The target is serine acetyltransferase from Bacillales.

Target sequence: MTLKEQLRKRGPLGFLTMLVYRLGNQIYYRVKVPGIRHLLWLVYRILDIIVVRMIGSAEIPAMARIGEGLGLVHGGNGVIIAPGVVVGDQCTLYHQVTLGVRNGHQGAPVLGDHVFIGAGAKILGPVKIGNHAKIGANAVVLQDVPDGATAVGVPARILLPKEEADE

Starting minibinder sequence: GILVVMQMTESQFEAFMAWLERMARKYGLSLPELLRRWKAGSIFKGLDGYYYASIYLDREDYRANRRVLKAIGERPAVRRYPQ

In silico complex, binder last:
Amino acid sequence: MTLKEQLRKRGPLGFLTMLVYRLGNQIYYRVKVPGIRHLLWLVYRILDIIVVRMIGSAEIPAMARIGEGLGLVHGGNGVIIAPGVVVGDQCTLYHQVTLGVRNGHQGAPVLGDHVFIGAGAKILGPVKIGNHAKIGANAVVLQDVPDGATAVGVPARILLPKEEADE
Amino acid sequence: GILVVMQMTESQFEAFMAWLERMARKYGLSLPELLRRWKAGSIFKGLDGYYYASIYLDREDYRANRRVLKAIGERPAVRRYPQ
Repeated sequence: MTLKEQLRKRGPLGFLTMLVYRLGNQIYYRVKVPGIRHLLWLVYRILDIIVVRMIGSAEIPAMARIGEGLGLVHGGNGVIIAPGVVVGDQCTLYHQVTLGVRNGHQGAPVLGDHVFIGAGAKILGPVKIGNHAKIGANAVVLQDVPDGATAVGVPARILLPKEEADE
Repeated sequence: GILVVMQMTESQFEAFMAWLERMARKYGLSLPELLRRWKAGSIFKGLDGYYYASIYLDREDYRANRRVLKAIGERPAVRRYPQ
């Protein structure tokens, strides 16, 4: 993804937030030399605190597995992602979205590809959000959402995609 | 492929699972292999009591099974997505 595309999808703060996330993710999963890994991790932790948490007002941990092309509307302001979250390719997150764990439940949300998450939505616990699903603003999602479906409300209810005419 | 999304009662879900087993036998696949081939999404019981599933079928499979799929799902949805 080009710098121009990254700025378009994320804005300047979202670009920096994702750059720091990608650095941390590479250190966490790919750097295997213990001394070097420890030093790079300390540098990453400082960058995460300053750039992501303090300036960007987000929490996007190195442990998360985030695919390509993530859109961060409003730069990811107020976005909180739990460790262990999986986000597929070409997803879009509005501001103040939470992808979190749920007390008393084991596991974090797993989002497919091309998922849209409206502003303020909370997706909690070991739920799978299908490819091309749309989550309405301020929805509280506590169950899986099928591919192509929309989830809205508190607690979110599932709306199936429109049936296309059979040819 | 053609995305099929279904909302099913309990009896319709039982028919759906039986249909999946028949299709797995037809293609000489285990059920997990069939679900991978059809890129199945989550198959689960929703909070509203309905069962939900999504699968991607090629056009030939969709046409051959369209009547069965309509009978299984209370509100079936079909959508094409680029690969």

All structures and binding outcomes described here are computed from models of the binder with its target, and none is measured.

## Design 1

Ser54→Asn makes predicted binding much weaker than that of the starting design, our initial baseline. Ser54, in the binder's third strand, rests against target Asp147. Asparagine is longer and offers an amide for hydrogen bonding, but the variant has no reliably modeled position on the target, so its contacts cannot be read.

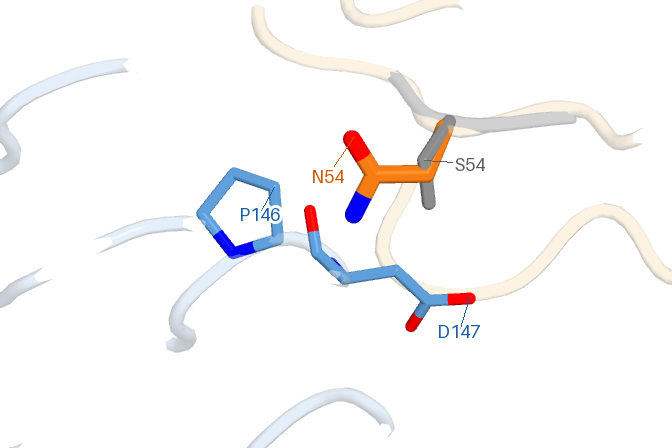
Ser54→Asn is overlaid on the earlier pose near Pro146 and Asp147, with the old side chain gray, the new one orange and target residues blue. Dashes in these pictures mark polar contacts in a single prediction; a bond that most other predictions lack is treated as absent in the text.

## Design 2

Ala15→Glu/Ser54→Asn/Ala64→Glu is predicted to be highly damaging. The alanines, in the binder's first and third helices, have no lasting contact with the target, and the new complex is too uncertain to interpret. Asn54 alone already produces a large loss, so this design says little about the added glutamates.

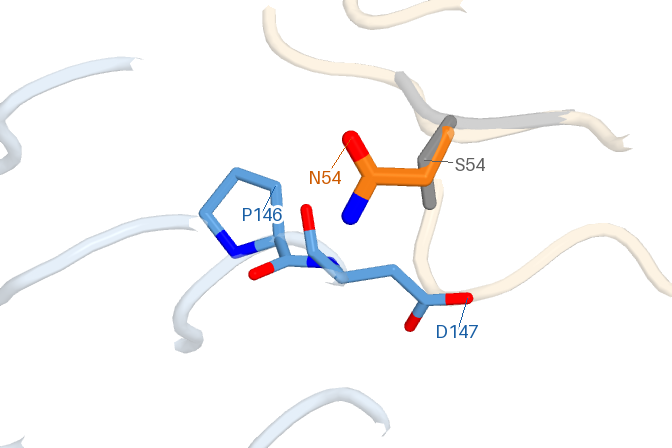
Ser54→Asn is superimposed on the earlier pose beside target Pro146 and Asp147.

## Design 3

With Leu3→Glu/Pro76→Leu/Arg80→Val, predicted binding is far weaker. In the baseline, first-strand Leu3 lies against target Asp147, while fourth-strand Pro76 and Arg80 graze target Glu163 and Glu167. No dependable binding arrangement emerges. Adding a negative charge and removing a positive one may suit this acidic surface poorly, though the substitutions cannot be judged separately.

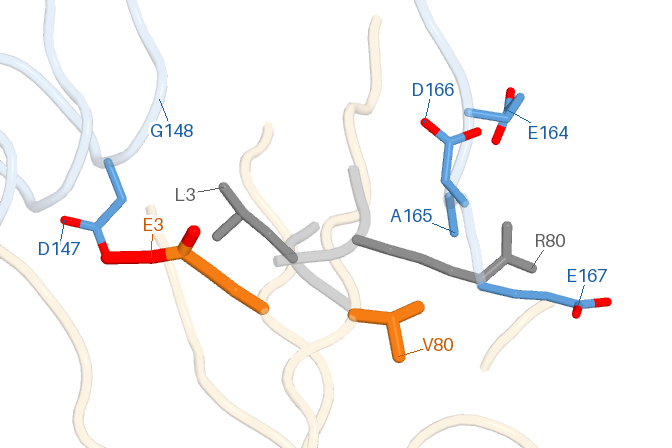
Leu3→Glu and Arg80→Val are shown with target Asp147, Glu164, Asp166 and Glu167.

## Design 4

Pro76→Tyr alone is predicted to be very damaging. A small ring that restricts the backbone and only brushes target Glu163 gives way to a large aromatic side chain. The variant cannot be placed with confidence, and that faint original contact does not explain so large a loss.

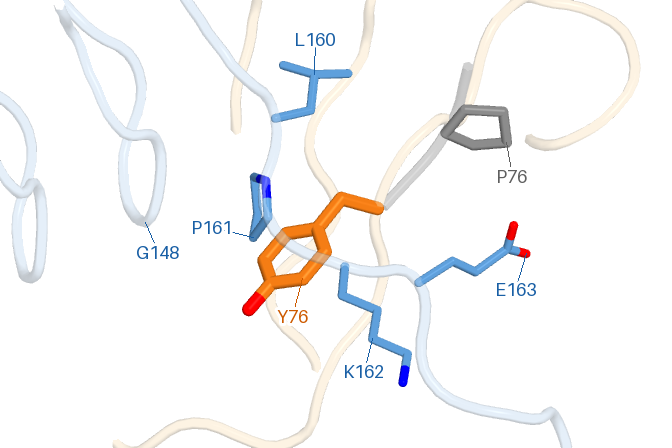
Pro76→Tyr is overlaid on the earlier pose near target Leu160, Pro161 and Glu163.

## Design 5

For Ser54→Asn/Val78→Asn/Tyr81→Gln, predicted binding is much weaker. In the binder's fourth strand, Val78 skims target Lys162 through Glu164, and Tyr81 leans on target His132. Both become polar amides, and the model settles on no clear pose. With Asn54 also present, their share of the loss is unknown.

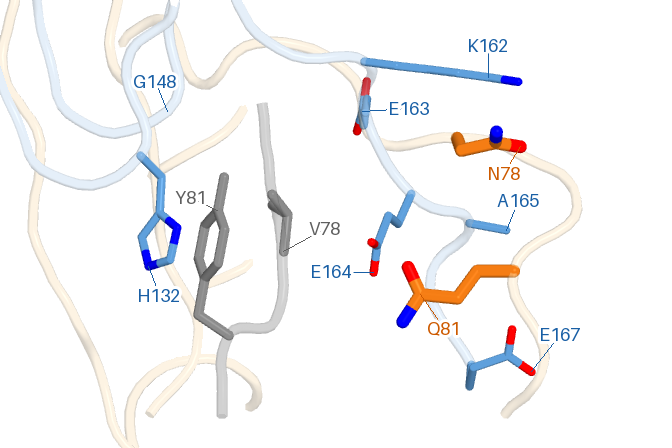
Val78→Asn and Tyr81→Gln are superimposed on the earlier pose with target His132 and Lys162 through Glu164.

## Design 6

Gln7→Met/Tyr56→Leu/Ala77→Thr is predicted to be severely damaging. Binder Met7 only grazes target Leu160, where glutamine sits snugly. Leu56 lacks tyrosine's hydroxyl and loses both the hydrogen bond and the packing with target Asp147, while Thr77 gives up alanine's contact with target Pro161.

The binder also shifts, separating its Tyr81 from target His132. The same shift ends a close approach between binder Arg79 and target Lys134, but any relief of charge repulsion is apparently outweighed.

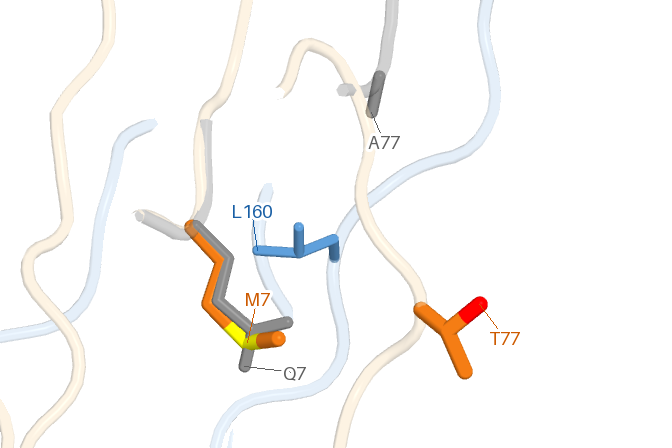
Ala77→Thr and Gln7→Met are shown with target Leu160, the old binder laid onto the new pose.

## Design 7

Tyr81→Met leaves predicted binding far weaker, with no trustworthy model of the complex. Methionine is hydrophobic but flexible, and lacks the flat ring that tyrosine sets against target His132. Because this is a single substitution, it suggests that the aromatic side chain helps seat the binder.

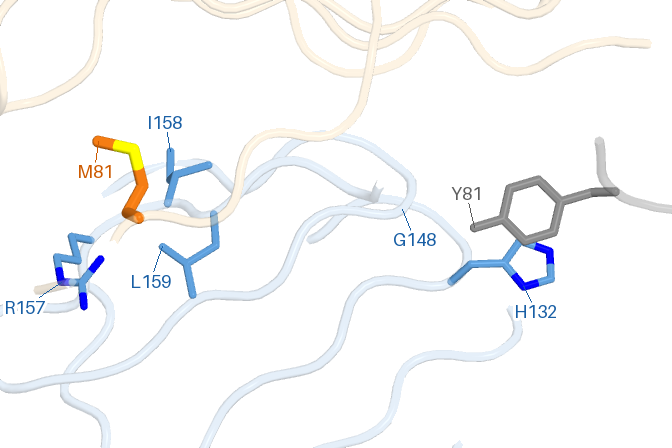
Tyr81→Met is overlaid on the earlier pose near target His132 and Ile158.

## Design 8

With Ser54→Asn/Glu74→Val/Pro76→Tyr, predicted binding is stronger, and this design becomes the baseline. Binder Asn54 keeps serine's packing on target Asp147 and adds a hydrogen bond to that residue's backbone. Tyr76 brushes target Leu160 instead of Glu163. Loop position 74 makes no steady contact as either glutamate or valine, although losing a negative charge may help near an acidic target segment.

Asn54 and Tyr76 are each predicted to be damaging alone, so the gain belongs to the combination. A substitution's effect can depend on what accompanies it.

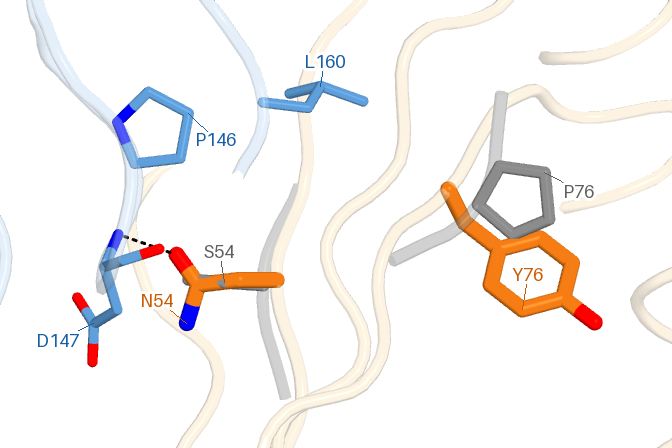
Ser54→Asn and Pro76→Tyr are shown with target Pro146, Asp147 and Leu160.

## Design 9

Ile72→Asn is predicted to be advantageous and is carried into the baseline. Neither side chain at this position in the binder's third helix holds a contact with the target. Elsewhere, binder Arg79 gains packing against target Pro161. The polar replacement may let the nearby fourth strand settle differently, but the contacts reveal no direct cause.

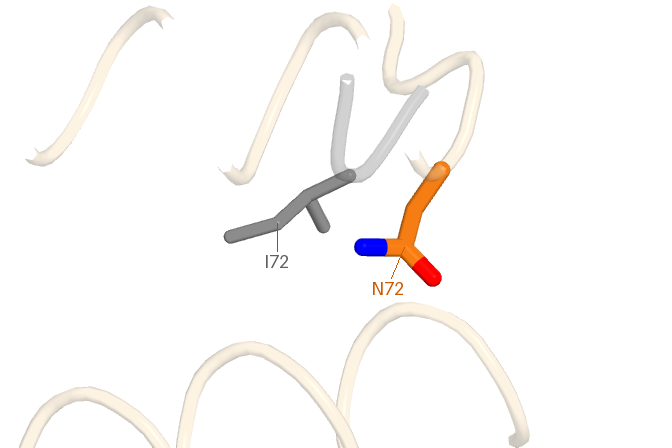
Ile72→Asn is shown with no target residue close enough to draw.

## Design 10

Predicted binding is much weaker with Val5→Ile/Phe44→Ile/Tyr56→Leu. All three binder residues face the target from strands: Val5 meets Pro146, Leu160 and Pro161, Phe44 covers Asp144, Pro146 and Ile158, and Tyr56 hydrogen bonds to Asp147. The variant has no convincing pose. Its replacements are all hydrophobic, which suggests that shape or the tyrosine hydroxyl matters as well as greasiness.

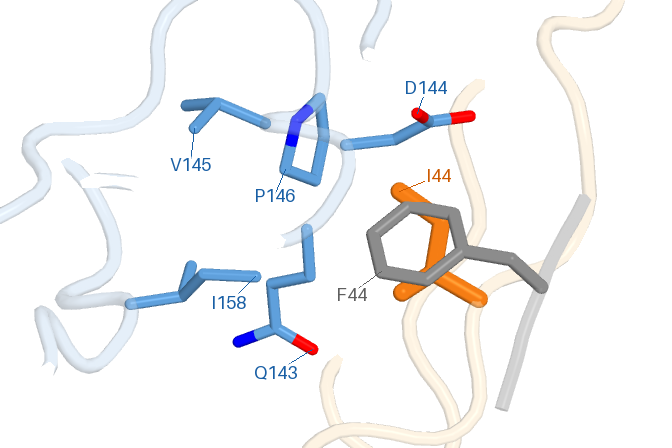
Phe44→Ile is shown with target Asp144, Pro146 and Ile158.

## Design 11

Gln7→Met/Tyr76→Ile/Arg79→Tyr is predicted to be strongly damaging. Binder Arg79 now forms a salt bridge with target Glu164 and a hydrogen bond to the backbone of Lys162. Uncharged tyrosine retains only the packing on Pro161. Met7 again loosens the contact with Leu160, Ile76 merely grazes Glu163, and binder Tyr81 leaves His132. Losing arginine's polar contacts is a plausible contributor, though it is not tested alone.

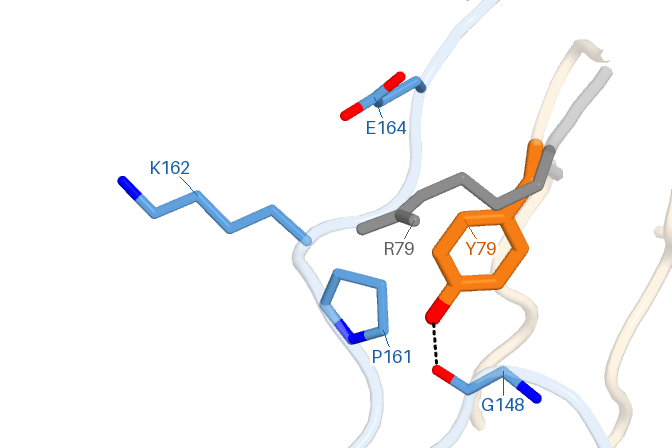
Arg79→Tyr is shown with target Pro161, Lys162 and Glu164.

## Design 12

Gln7→Ile makes predicted binding weaker. Both side chains lie against target Leu160 from the binder's first strand, so the contacts do not explain the decline. A hydrophobic neighbor does not necessarily call for a hydrophobic replacement, and both designs containing Met7 are consistent with that caution.

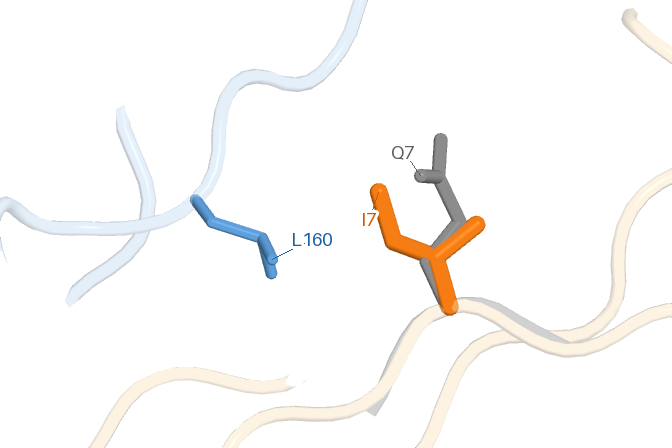
Gln7→Ile is shown beside target Leu160.

## Design 13

Phe44→Tyr/Arg66→Ser/Arg79→Gln is predicted to be highly damaging, and the binder's placement becomes uncertain. The substitutions remove the positive charges that pair third-helix Arg66 with target Asp166 and Arg79 with target Glu164. They also add a hydroxyl to the ring lying over target Pro146 and Ile158. Lost charge pairing, a disturbed hydrophobic fit, or both could be responsible.

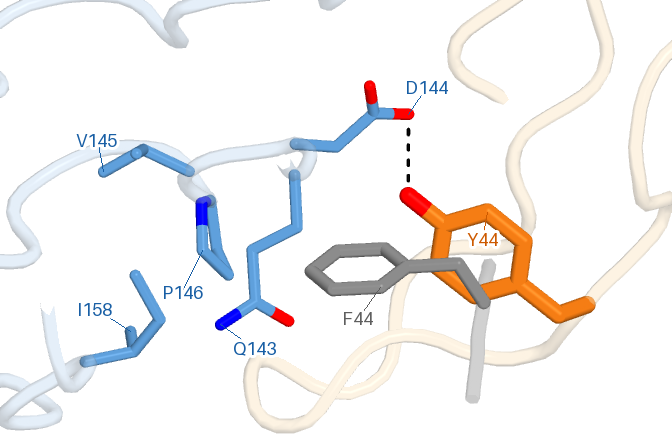
Phe44→Tyr is shown with target Asp144, Pro146 and Ile158.

## Design 14

With Val78→Arg, predicted binding is far weaker. Binder Val78 shares a backbone-to-backbone hydrogen bond with target Glu164, and arginine exchanges this for a salt bridge. The pose shifts: binder Tyr76 reaches target Pro161, but Val5 and Ala77 both leave it, and Gln7 leaves Leu160. The new charge pair apparently cannot repay the lost backbone bond and packing. Valine's natural preference for strands may help preserve that arrangement.

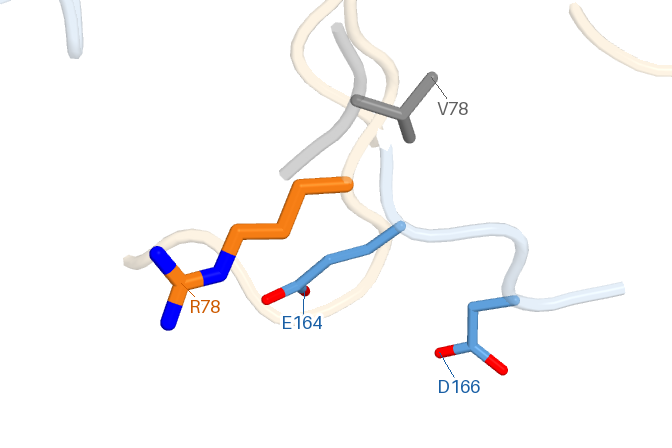
Val78→Arg is shown with target Glu164 and Asp166.

## Design 15

Ser42→Gly is predicted to be damaging. From a binder loop, serine hydrogen bonds to target Asp144 and rests against it. Glycine has no side chain and makes only glancing contact with Pro146. The lost hydroxyl probably accounts for the decline, perhaps along with added loop flexibility.

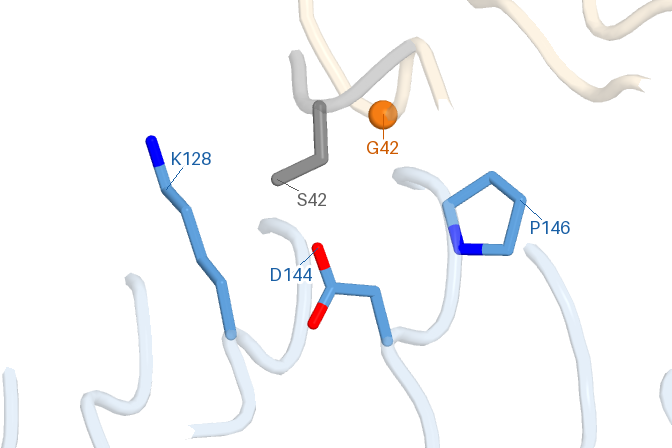
Ser42→Gly is shown with target Lys128, Asp144 and Pro146.

## Design 16

For Leu47→Glu/Asn54→Ser/Asp58→Ser, predicted binding is much weaker. Binder Glu47 preserves leucine's packing and backbone hydrogen bond with target Gln143, and loop position 58 has no steady contact either way. Restoring Ser54 removes the hydrogen bond to the Asp147 backbone, and binder Tyr56 also stops packing on Asp147. This fits a useful role for Asn54 in the current baseline, without isolating it.

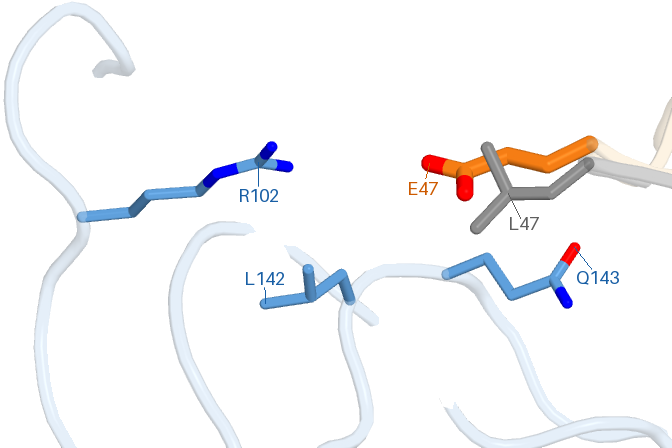
Leu47→Glu is shown with target Arg102, Leu142 and Gln143.

## Design 17

Ala64→Glu is predicted to be tolerated, leaving binding about the same, and the baseline is kept. Neither side chain makes a lasting target contact from this position in the binder's third helix, which probably explains why the added charge matters so little.

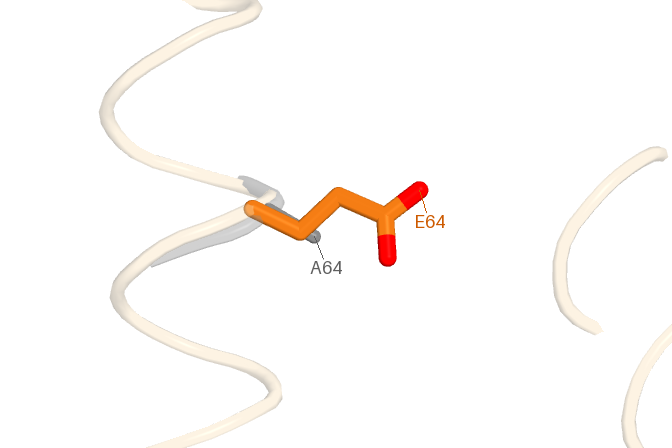
Ala64→Glu is shown with no target residue near enough to draw.

## What the predictions favor

The best design overall is design 9, which carries Ser54→Asn/Ile72→Asn/Glu74→Val/Pro76→Tyr. Its predicted binding is far stronger than the starting design's, and its interface is modeled with confidence.

Final sequence: GILVVMQMTESQFEAFMAWLERMARKYGLSLPELLRRWKAGSIFKGLDGYYYANIYLDREDYRANRRVLKANGVRYAVRRYPQ

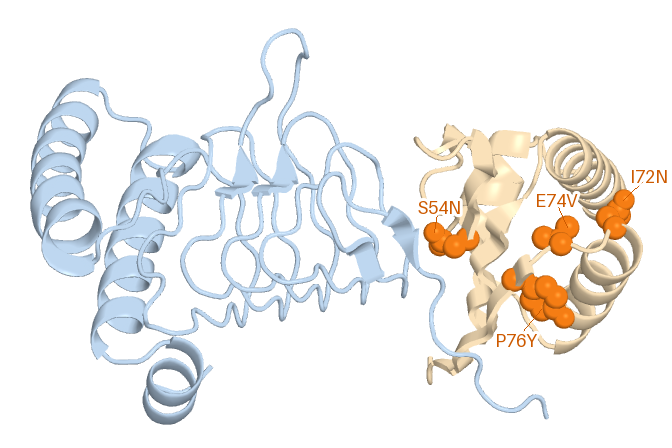
The final complex is shown with the target pale blue, the binder pale orange and the side chains that differ from the start as orange spheres.

The predictions favor a close fit over target Pro146, Ile158, Leu160 and Pro161, supplied by binder Val5, Phe44, Tyr52 and small Ala77. Single substitutions support keeping glutamine at binder position 7, beside Leu160, and an aromatic ring at position 81, against target His132.

Around target Asp144 and Asp147, the models favor neutral hydrogen-bonding side chains: binder Ser42, Tyr56 and Asn54, the last gaining only in company with Val74 and Tyr76. Along the target's acidic tail, they favor binder Arg79 opposite Glu164, Arg66 opposite Asp166, and Val78 with its backbone bond to Glu164. Away from the interface, polar Asn72 is preferred to isoleucine.

The changes to avoid, on these predictions, are stripping the hydroxyl from position 42, replacing the ring at 81, making position 7 hydrophobic, and adding a salt bridge at 78 at the expense of existing packing. Designs that remove the interface arginines or the rings at 44 and 56 also fare poorly, although those changes are only tested in combination.